Side-chain requirements of a nanobody against a trypanosomatid DUF306 protein

The starting design is a 124-residue nanobody (VHH), modelled with its CDR3, part of its CDR2 and one framework face against a DUF306 domain-containing protein from Trypanosomatidae. All structures and binding effects described here are computed, and none has been measured.

Target sequence, possibly one domain of the protein: MEMKSLIGKYRVLSVNGRPAPAGVTVEFKPGENSGTIQMHAKVANFMNGQLKLGNRKLSGTLVSTMMLGSDDLMNIENALSQGFMDGMAYTVHDGGKLTLKSNTHTIKLVPA

Starting nanobody: EVQLVESGGGVVQPGGSLRLSCAASGFTISTLNLYWYRQAAGIERELIASITPEGRTNYVDSVKGRFTISRDNSENTMYLQMNSLRAEDTGLYYCTAREAIPVGPGLYLLKFYWGQGTLVTVSS

Backbone model:
């Protein structure tokens, strides 16, 4: 139930109130194991991780390519990787909008 | 133990200057991208400056020309020189570093280090 509301492809709107560049996406798919969700992001790099779903948080370590991008893109990559490493609280809003919140970052997303 | 420790914060009048330091221990900063963030009360944390291992710097518009990020790899320390301070610069200032650990061909596990923050108060 809770996982189903997260599954799908999203566009990142903002990180800590700073608008994201166009073309930044995050996709959630069912994970390999019960209680996990697979995350794939396209930022400057392709980023992937298998995230554990529990206590209304998503957590896990990301693996990424290492191309240089703009500072805005690098900030988004930092927000995703650090945020999931520490654990991201998630809130699903009307219209399928999604907020991810860590100790250091708030990321707002909409269906892509 | 791996850590980043900020120092140099304090109370200053508008137009004043402060120099923040970010000392790393337990790891070497020389190959890492380094960042300064700030957070005013009730506001989300904001990236304000970055510096690459090669010394390329970037700043948000609100601090350009007033703030200078720098690194001293031999001291394993980065700095933020803050000039012409304004009331809106008040906040908690954090340093961070991003490490990329190779885990395969062209693939890296991302690891981050954060400091505890140092408080800057610009009081008119």
């Amino acid at each position: 139930m809770e996982m189903k509301s997260l599954i799908g492809k999203y566009r990142v709107l903002s990180v800590n109130g700073r608008p994201a560049p166009a073309g930044v996406t995050v996709e959630f798919k069912p994970g390999e194991n019960s209680g996990t969700i697979q995350m794939h992001a396209k930022v400057a790099n392709f980023m992937n991780g298998q995230l554990k779903l529990g206590n209304r948080k998503l957590s896990g370590t990301l693996v990424s390519t290492m191309m240089l991008g703009s500072d805005d893109l690098m900030n988004i990559e930092n927000a995703l990787s650090q945020g999931f490493m520490d654990g991201m609280a998630y809130t699903v809003h009307d219209g399928g909008k999604l907020t991810l919140k860590s100790n250091t970052h708030t990321i707002k997303l909409v269906p892509a | 133990e791996v850590q980043l420790v900020e120092s140099g914060g304090g109370v200053v009048q508008p137009g004043g200057s402060l120099r923040l330091s970010c000392a790393a221990s337990g790891f070497t900063i020389s190959t890492l991208n380094l960042y300064w963030y700030r957070q005013a009360a009730g506001i989300e944390r904001e990236l304000i400056a970055s510096i690459t291992p090669e010394g390329r710097t970037n700043y948000v518009d609100s601090v350009k020309g007033r703030f200078t990020i720098s690194r001293d790899n031999s001291e394993n320390t980065m700095y933020l020189q803050m000039n012409s301070l304004r009331a809106e610069d008040t906040g908690l200032y954090y340093c961070t570093a991003r490490e990329a650990i190779p885990v395969g061909p062209g693939l890296y596990l991302l690891k981050f280090y954060w400091g505890q923050g140092t408080l800057v108060t610009v009081s008119s």

Residues are numbered sequentially along each chain, without an antibody numbering scheme. The binder's CDR3 lies along the target strand containing Val63 and Ser64 and reaches the helical surface formed by target Asn78, Ser81 and Gln82. CDR2 meets target Asp71, while the framework touches target Asn16, Asn75 and Thr104. Every mutation is in the binder, and each candidate is compared with the working design, the best sequence up to that point.

1. Val103→Leu and Leu107→Val exchange the side chains of two CDR3 residues that both rest on target Val63. The candidate scores below the starting design. It has no reliable modelled pose, so the new contacts are unknown. Since overall hydrophobicity is unchanged, the shape of one or both side chains may matter.

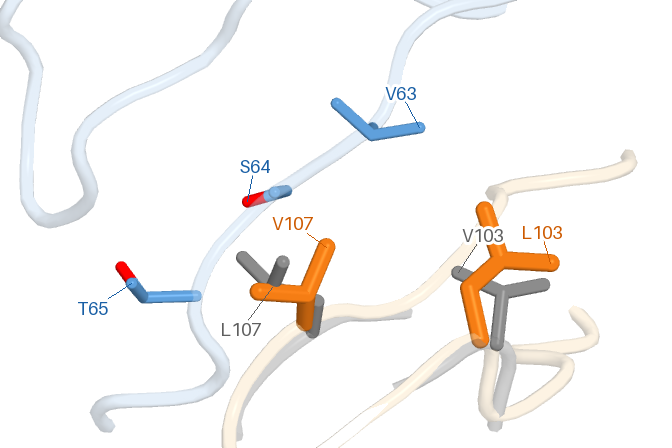
Val103→Leu and Leu107→Val, with old side chains in gray and new ones in orange, beside target Val63, Ser64 and Thr65 in blue. Dashes in these pictures mark polar contacts in a single prediction; the text goes by what most predictions agree on, which may be fewer bonds.

2. Arg98→Gly and Phe112→Ile alter both ends of CDR3. Arg98 forms a salt bridge with target Glu77 and a hydrogen bond to Asn78, while Phe112 lies against target Asn78, Ser81 and Gln82. The result is a poorer predicted binder, and its placement is uncertain. Glycine cannot supply arginine's polar contacts and isoleucine offers less surface than a ring, so either could be responsible.

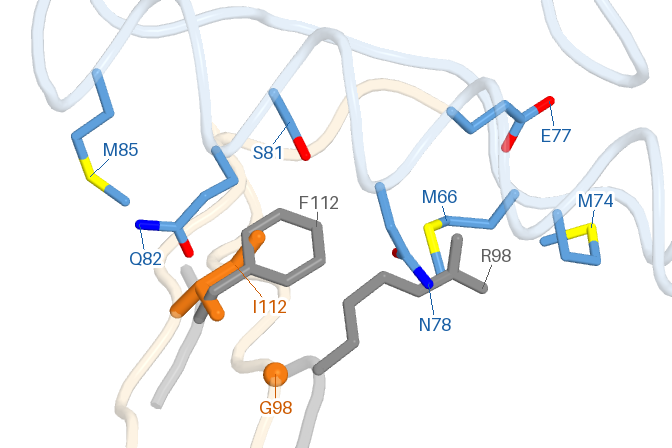
Arg98→Gly and Phe112→Ile near target Glu77, Asn78, Ser81 and Gln82.

3. Tyr108→Leu is paired with Phe112→Asn. Tyr108 in CDR3 shares a backbone hydrogen bond with target Ser64 and leans on Met66, and Phe112 covers the target helix. The modelled interface deteriorates, leaving no dependable pose. Leucine can in principle keep a backbone bond, which casts suspicion on the small, polar asparagine, although the effects are not separated.

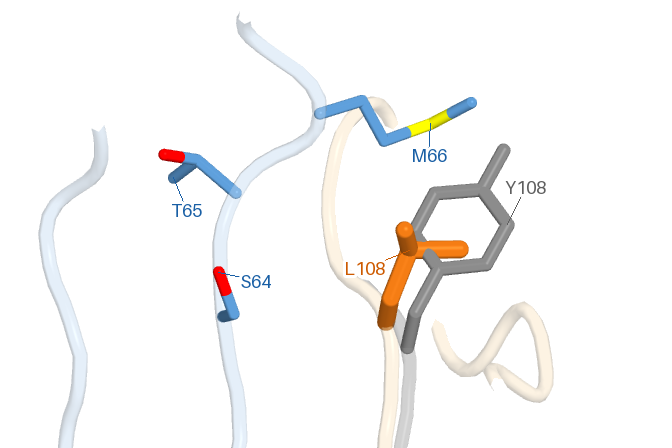
Tyr108→Leu beside target Ser64, Thr65 and Met66.

4. Phe112→Trp alone changes the ring that meets target Asn78, Ser81 and Gln82. This candidate is a far better predicted binder and becomes the working design. Tryptophan keeps those contacts, extends to target Met85 and forms a hydrogen bond to Ser81. Its broad indole, which carries an NH donor, probably suits a surface that mixes polar side chains with methionine. The framework also shifts, giving up a bond to target Asn16 and gaining contacts with Lys101 and Asn103.

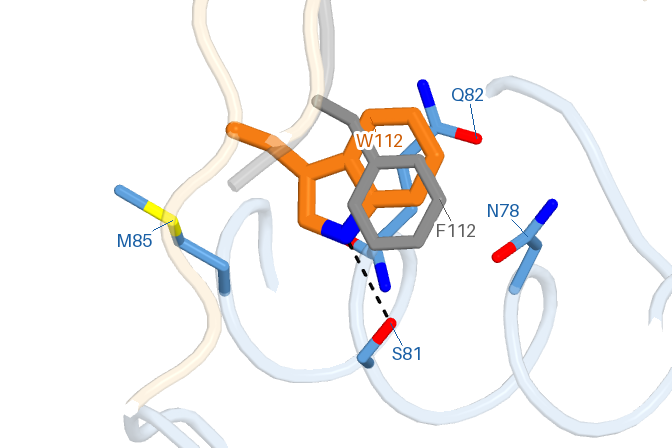
Phe112→Trp with target Asn78, Ser81, Gln82 and Met85.

5. Trp112→Leu puts a branched aliphatic group in place of the indole that spans the target helix and bonds to Ser81. The candidate scores far below the working design. Leucine touches target Asn78 and bonds through its backbone to Gln82, but loses Ser81 and Met85, while the framework returns to some of its starting contacts. Hydrophobicity alone seems insufficient here.

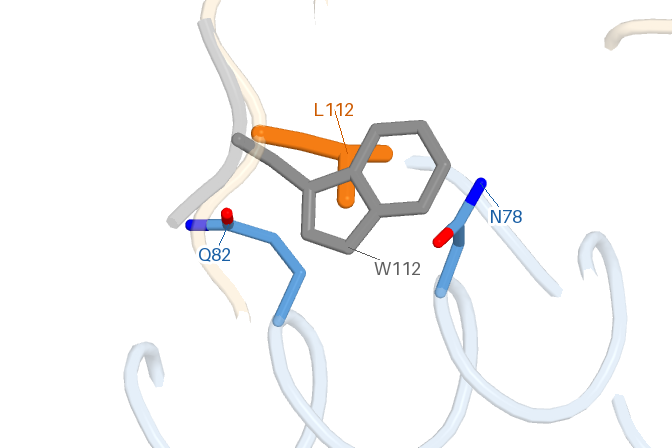
Trp112→Leu near target Asn78 and Gln82, with the old binder laid onto the new pose.

6. Tyr108→Lys and Trp112→His replace the aromatic residues lying on target Met66 and on the helix, respectively. The modelled interface deteriorates sharply, and the binder cannot be placed with confidence. Histidine can form hydrogen bonds but covers less area than tryptophan, and lysine brings a charge toward methionine. Both may contribute.

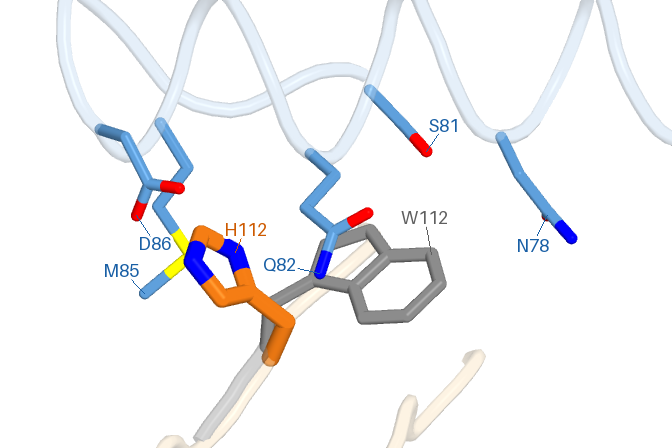
Trp112→His near target Asn78, Ser81, Gln82, Met85 and Asp86, with the variant laid onto the earlier design's pose.

7. Lys111→Met and Trp112→Tyr change CDR3 neighbours that both touch target Met85, with Trp112 also meeting Asn78, Ser81 and Gln82. The pair gives a far poorer predicted binder. Both new residues still reach Met85, and tyrosine forms hydrogen bonds to Asn78 and Ser81, although packing on Asn78 is lost, as is that of binder Trp114 on target Asp86. These modest differences do not readily explain so large a decline.

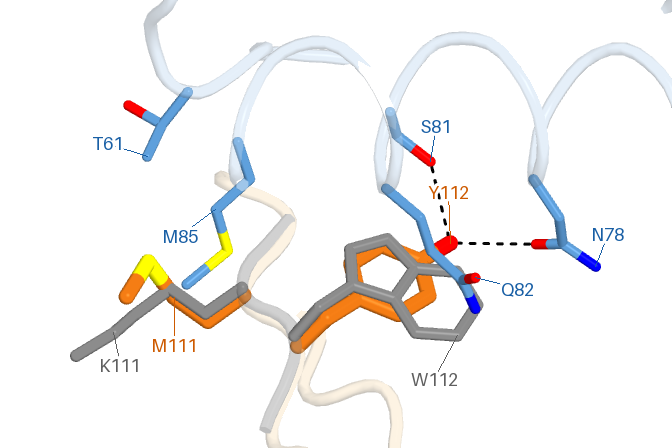
Lys111→Met and Trp112→Tyr with target Thr61, Asn78, Ser81, Gln82 and Met85.

8. Arg98→Asn and Lys111→Leu replace an arginine hydrogen-bonded to target Asn78 and a lysine resting on target Met85. The candidate scores above the working design, and both mutations are carried forward. Asn98 only grazes Asn78, Leu111 stays on Met85, and binder Arg56 gains a salt bridge to target Asp71. Leucine is plausibly a better partner for methionine than a charged side chain, but its contribution is not isolated.

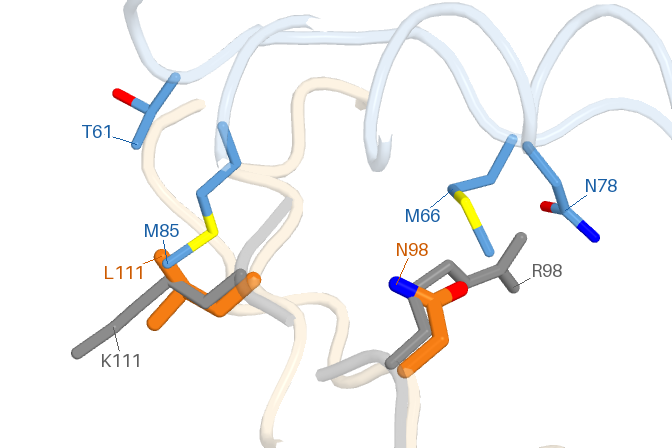
Arg98→Asn and Lys111→Leu among target Thr61, Met66, Asn78 and Met85.

9. Ala100→Ile enlarges a CDR3 residue touching target Met66, while Trp112→Phe changes the ring bonded to target Ser81. The modelled interface deteriorates markedly. Ile100 still meets Met66, but Phe112 retains only Gln82 on the target helix. The earlier direct comparison of these two rings suggests that losing tryptophan accounts for much of the decline.

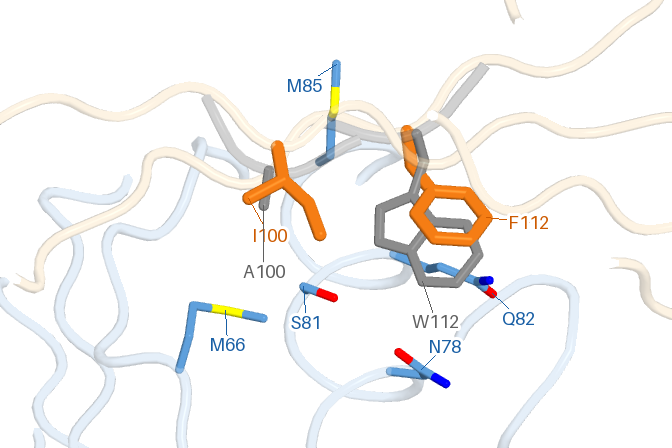
Ala100→Ile and Trp112→Phe with target Met66, Asn78, Ser81, Gln82 and Met85.

10. Leu32→Phe in CDR1, Asn58→Tyr in CDR2 and Asn98→Arg in CDR3 come together. In the working design the first two positions have no persistent target contact, and Asn98 brushes target Asn78. The candidate is a better predicted binder, and all three mutations are kept. Tyr58 lies against target Asp71 and bonds to Asn75, whereas Phe32 makes no lasting contact and Arg98 only skims target Met66 and Asn78. Tyrosine's longer reach offers the most visible explanation, though the others may contribute.

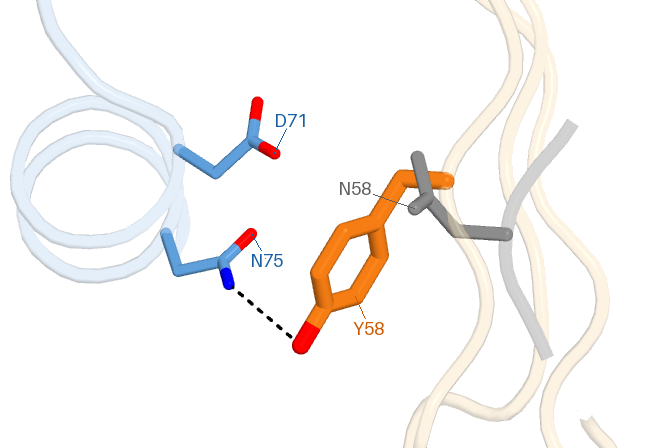
Asn58→Tyr beside target Asp71 and Asn75.

11. Arg56→Phe, Tyr58→Gln and Trp112→Ser alter CDR2 and CDR3 at once. Arg56 touches target Leu68, Tyr58 engages target Asp71 and Asn75, and Trp112 covers the helix. The candidate scores far below the working design and adopts no trustworthy pose. Serine probably leaves most of the indole's footprint empty, but the CDR2 mutations cannot be judged separately.

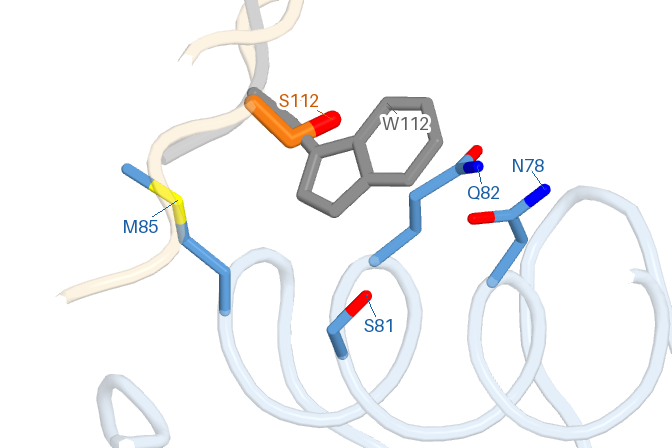
Trp112→Ser with target Asn78, Ser81, Gln82 and Met85.

12. Leu109→Phe changes a CDR3 residue in marginal contact with target Thr61, Leu62 and Val63. A poorer predicted binder results. The ring does settle against Thr61 and Val63, so added contact is no guarantee of improvement. It may fit the edge of this strand less comfortably than leucine.

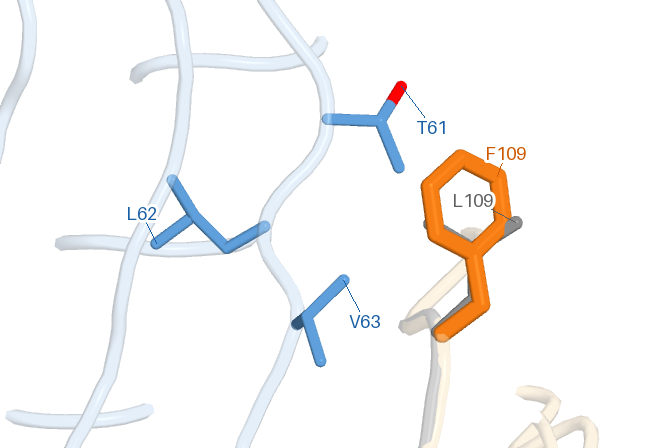
Leu109→Phe beside target Thr61, Leu62 and Val63.

13. Tyr58→Phe accompanies Leu110→Gly. Tyr58 bonds to target Asn75, while Leu110 in CDR3 pairs its backbone with target Leu62 and sits against Ser64 and Ser81. The modelled interface deteriorates severely, and no pose is well defined. Phenylalanine lacks the hydroxyl, and glycine removes a side chain bridging strand and helix while loosening the backbone. Either change could be costly.

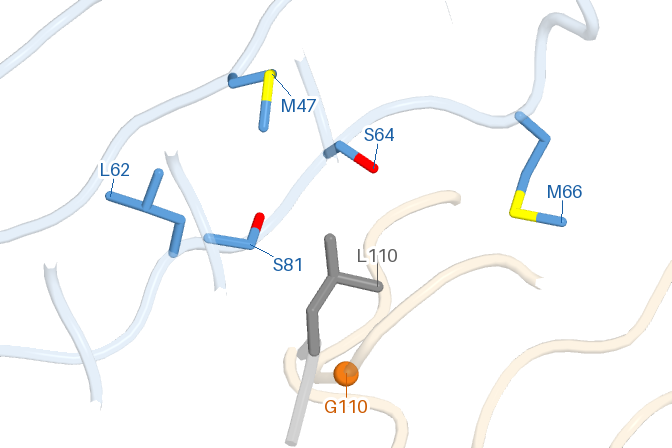
Leu110→Gly among target Met47, Leu62, Ser64, Met66 and Ser81.

14. Tyr108→Leu and Trp112→Tyr change the residue lying along target Ser64 and Met66 and the one covering the helix. This candidate scores below the working design. Leu108 preserves both the backbone bond and the Met66 contact, and Tyr112 meets the same helical residues, bonding to target Asn78 and Ser81. The contacts leave the decline unexplained, although tyrosine's smaller ring may fill the site less fully.

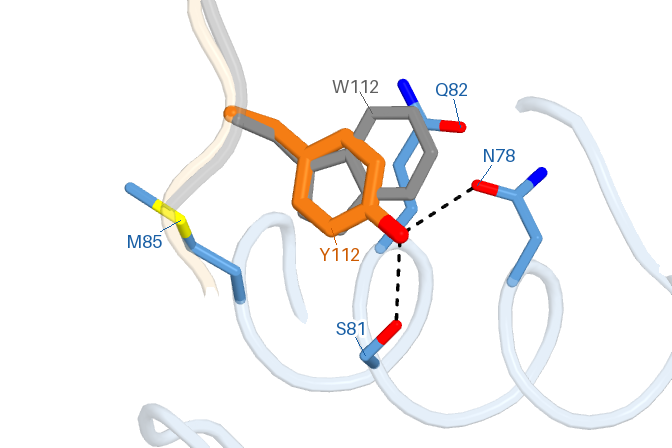
Trp112→Tyr with target Asn78, Ser81, Gln82 and Met85.

15. Leu110→Ser and Trp112→Phe replace two residues that meet at target Ser81, the first also pairing with target Leu62. The outcome is a much poorer predicted binder. Ser110 loses that pairing and only brushes target Met66 and Met85, while Phe112 lacks the Ser81 hydrogen bond and the Met85 contact. The framework slips back toward target Asn16, suggesting that these CDR3 side chains help seat the whole nanobody.

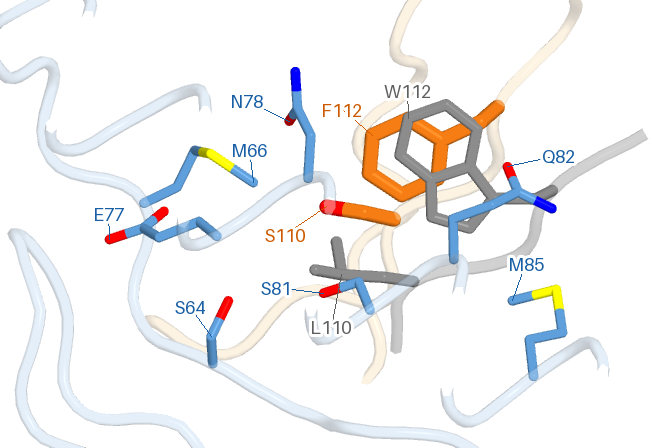
Leu110→Ser and Trp112→Phe near target Ser64, Met66, Asn78, Ser81, Gln82 and Met85.

16. Leu109→Ile substitutes an isomer for the residue that skims target Thr61, Leu62 and Val63. The modelled interface deteriorates. Isoleucine touches the same residues just as lightly, but binder Val103 loses its packing against Val63. Branching nearer the backbone may disturb the loop. As phenylalanine also fares worse, the position appears to prefer leucine's shape.

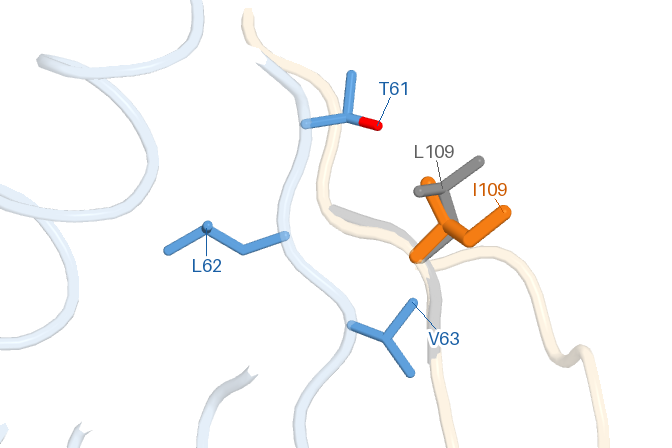
Leu109→Ile beside target Thr61, Leu62 and Val63.

17. Ile29→Phe changes a CDR1 residue with no sustained target contact, and Thr96→Val changes a CDR3 residue at the fringe of target Gln82. The candidate scores above the working design and replaces it. Neither position gains a contact, while binder Tyr35 loses its hold on target Asn78 and binder Trp114 its bond to target Asp86. The contacts do not account for the gain, which might arise within the nanobody's own fold.

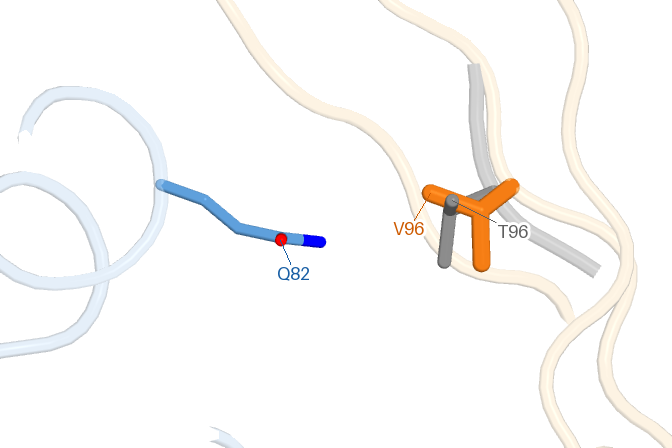
Thr96→Val beside target Gln82.

18. Leu110→Met and Trp112→Gln replace the leucine at target Leu62, Ser64 and Ser81 and the indole on the adjoining helix. The candidate is a far poorer predicted binder, with no reliable placement. Both new side chains are more flexible, and glutamine offers hydrogen bonding without an aromatic face, so the pair probably fits this surface less closely.

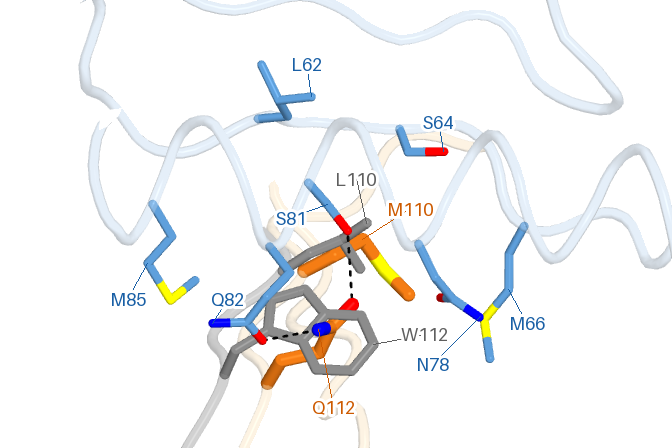
Leu110→Met and Trp112→Gln among target Leu62, Ser64, Met66, Asn78, Ser81, Gln82 and Met85.

The best design overall is candidate 17, a far better predicted binder than the start, with a confidently modelled interface. It carries Ile29→Phe, Leu32→Phe, Asn58→Tyr, Thr96→Val, Lys111→Leu and Phe112→Trp, and position 98 has returned to arginine.

Final nanobody: EVQLVESGGGVVQPGGSLRLSCAASGFTFSTFNLYWYRQAAGIERELIASITPEGRTYYVDSVKGRFTISRDNSENTMYLQMNSLRAEDTGLYYCVAREAIPVGPGLYLLLWYWGQGTLVTVSS

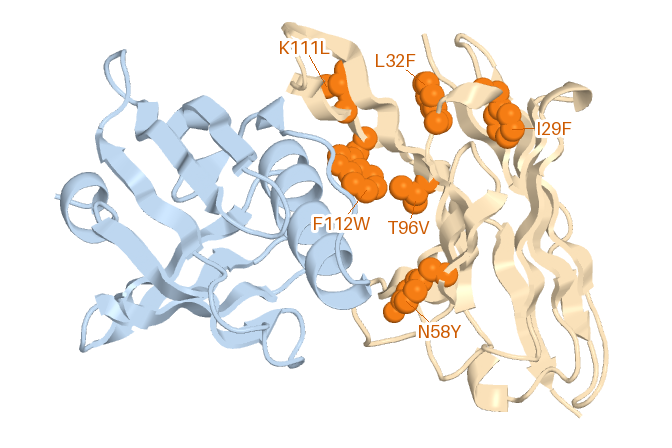
The final complex, with the target in pale blue, the binder in pale orange and side chains that differ from the start as orange spheres.

The predictions favor, above all, tryptophan at binder position 112, where a broad ring covers target Asn78, Gln82 and Met85 and bonds to Ser81. Every candidate that replaces it scores lower, including those with other aromatic residues. Along the target strand, the favored designs pair the backbones of binder Tyr108 and Leu110 with target Ser64 and Leu62, and hold binder Val103 and Leu107 against target Val63. They also place Leu111 on target Met85 and Tyr58 at target Asp71 and Asn75, although support for all these side chains comes from combined mutations. The framework completes the modelled interface, with Tyr37 bonded to target Gln82, Glu44 paired with target Lys101, and Arg45 and Trp114 against target Thr104.

The predictions disfavor smaller side chains at binder position 112 and phenylalanine or isoleucine at 109. Less directly, they also weigh against glycine, serine or methionine at 110 and against exchanging the residues at 103 and 107. Overall, they favor a CDR3 that pairs with the target strand, keeps leucines at 109 to 111 and lays an indole across the helix.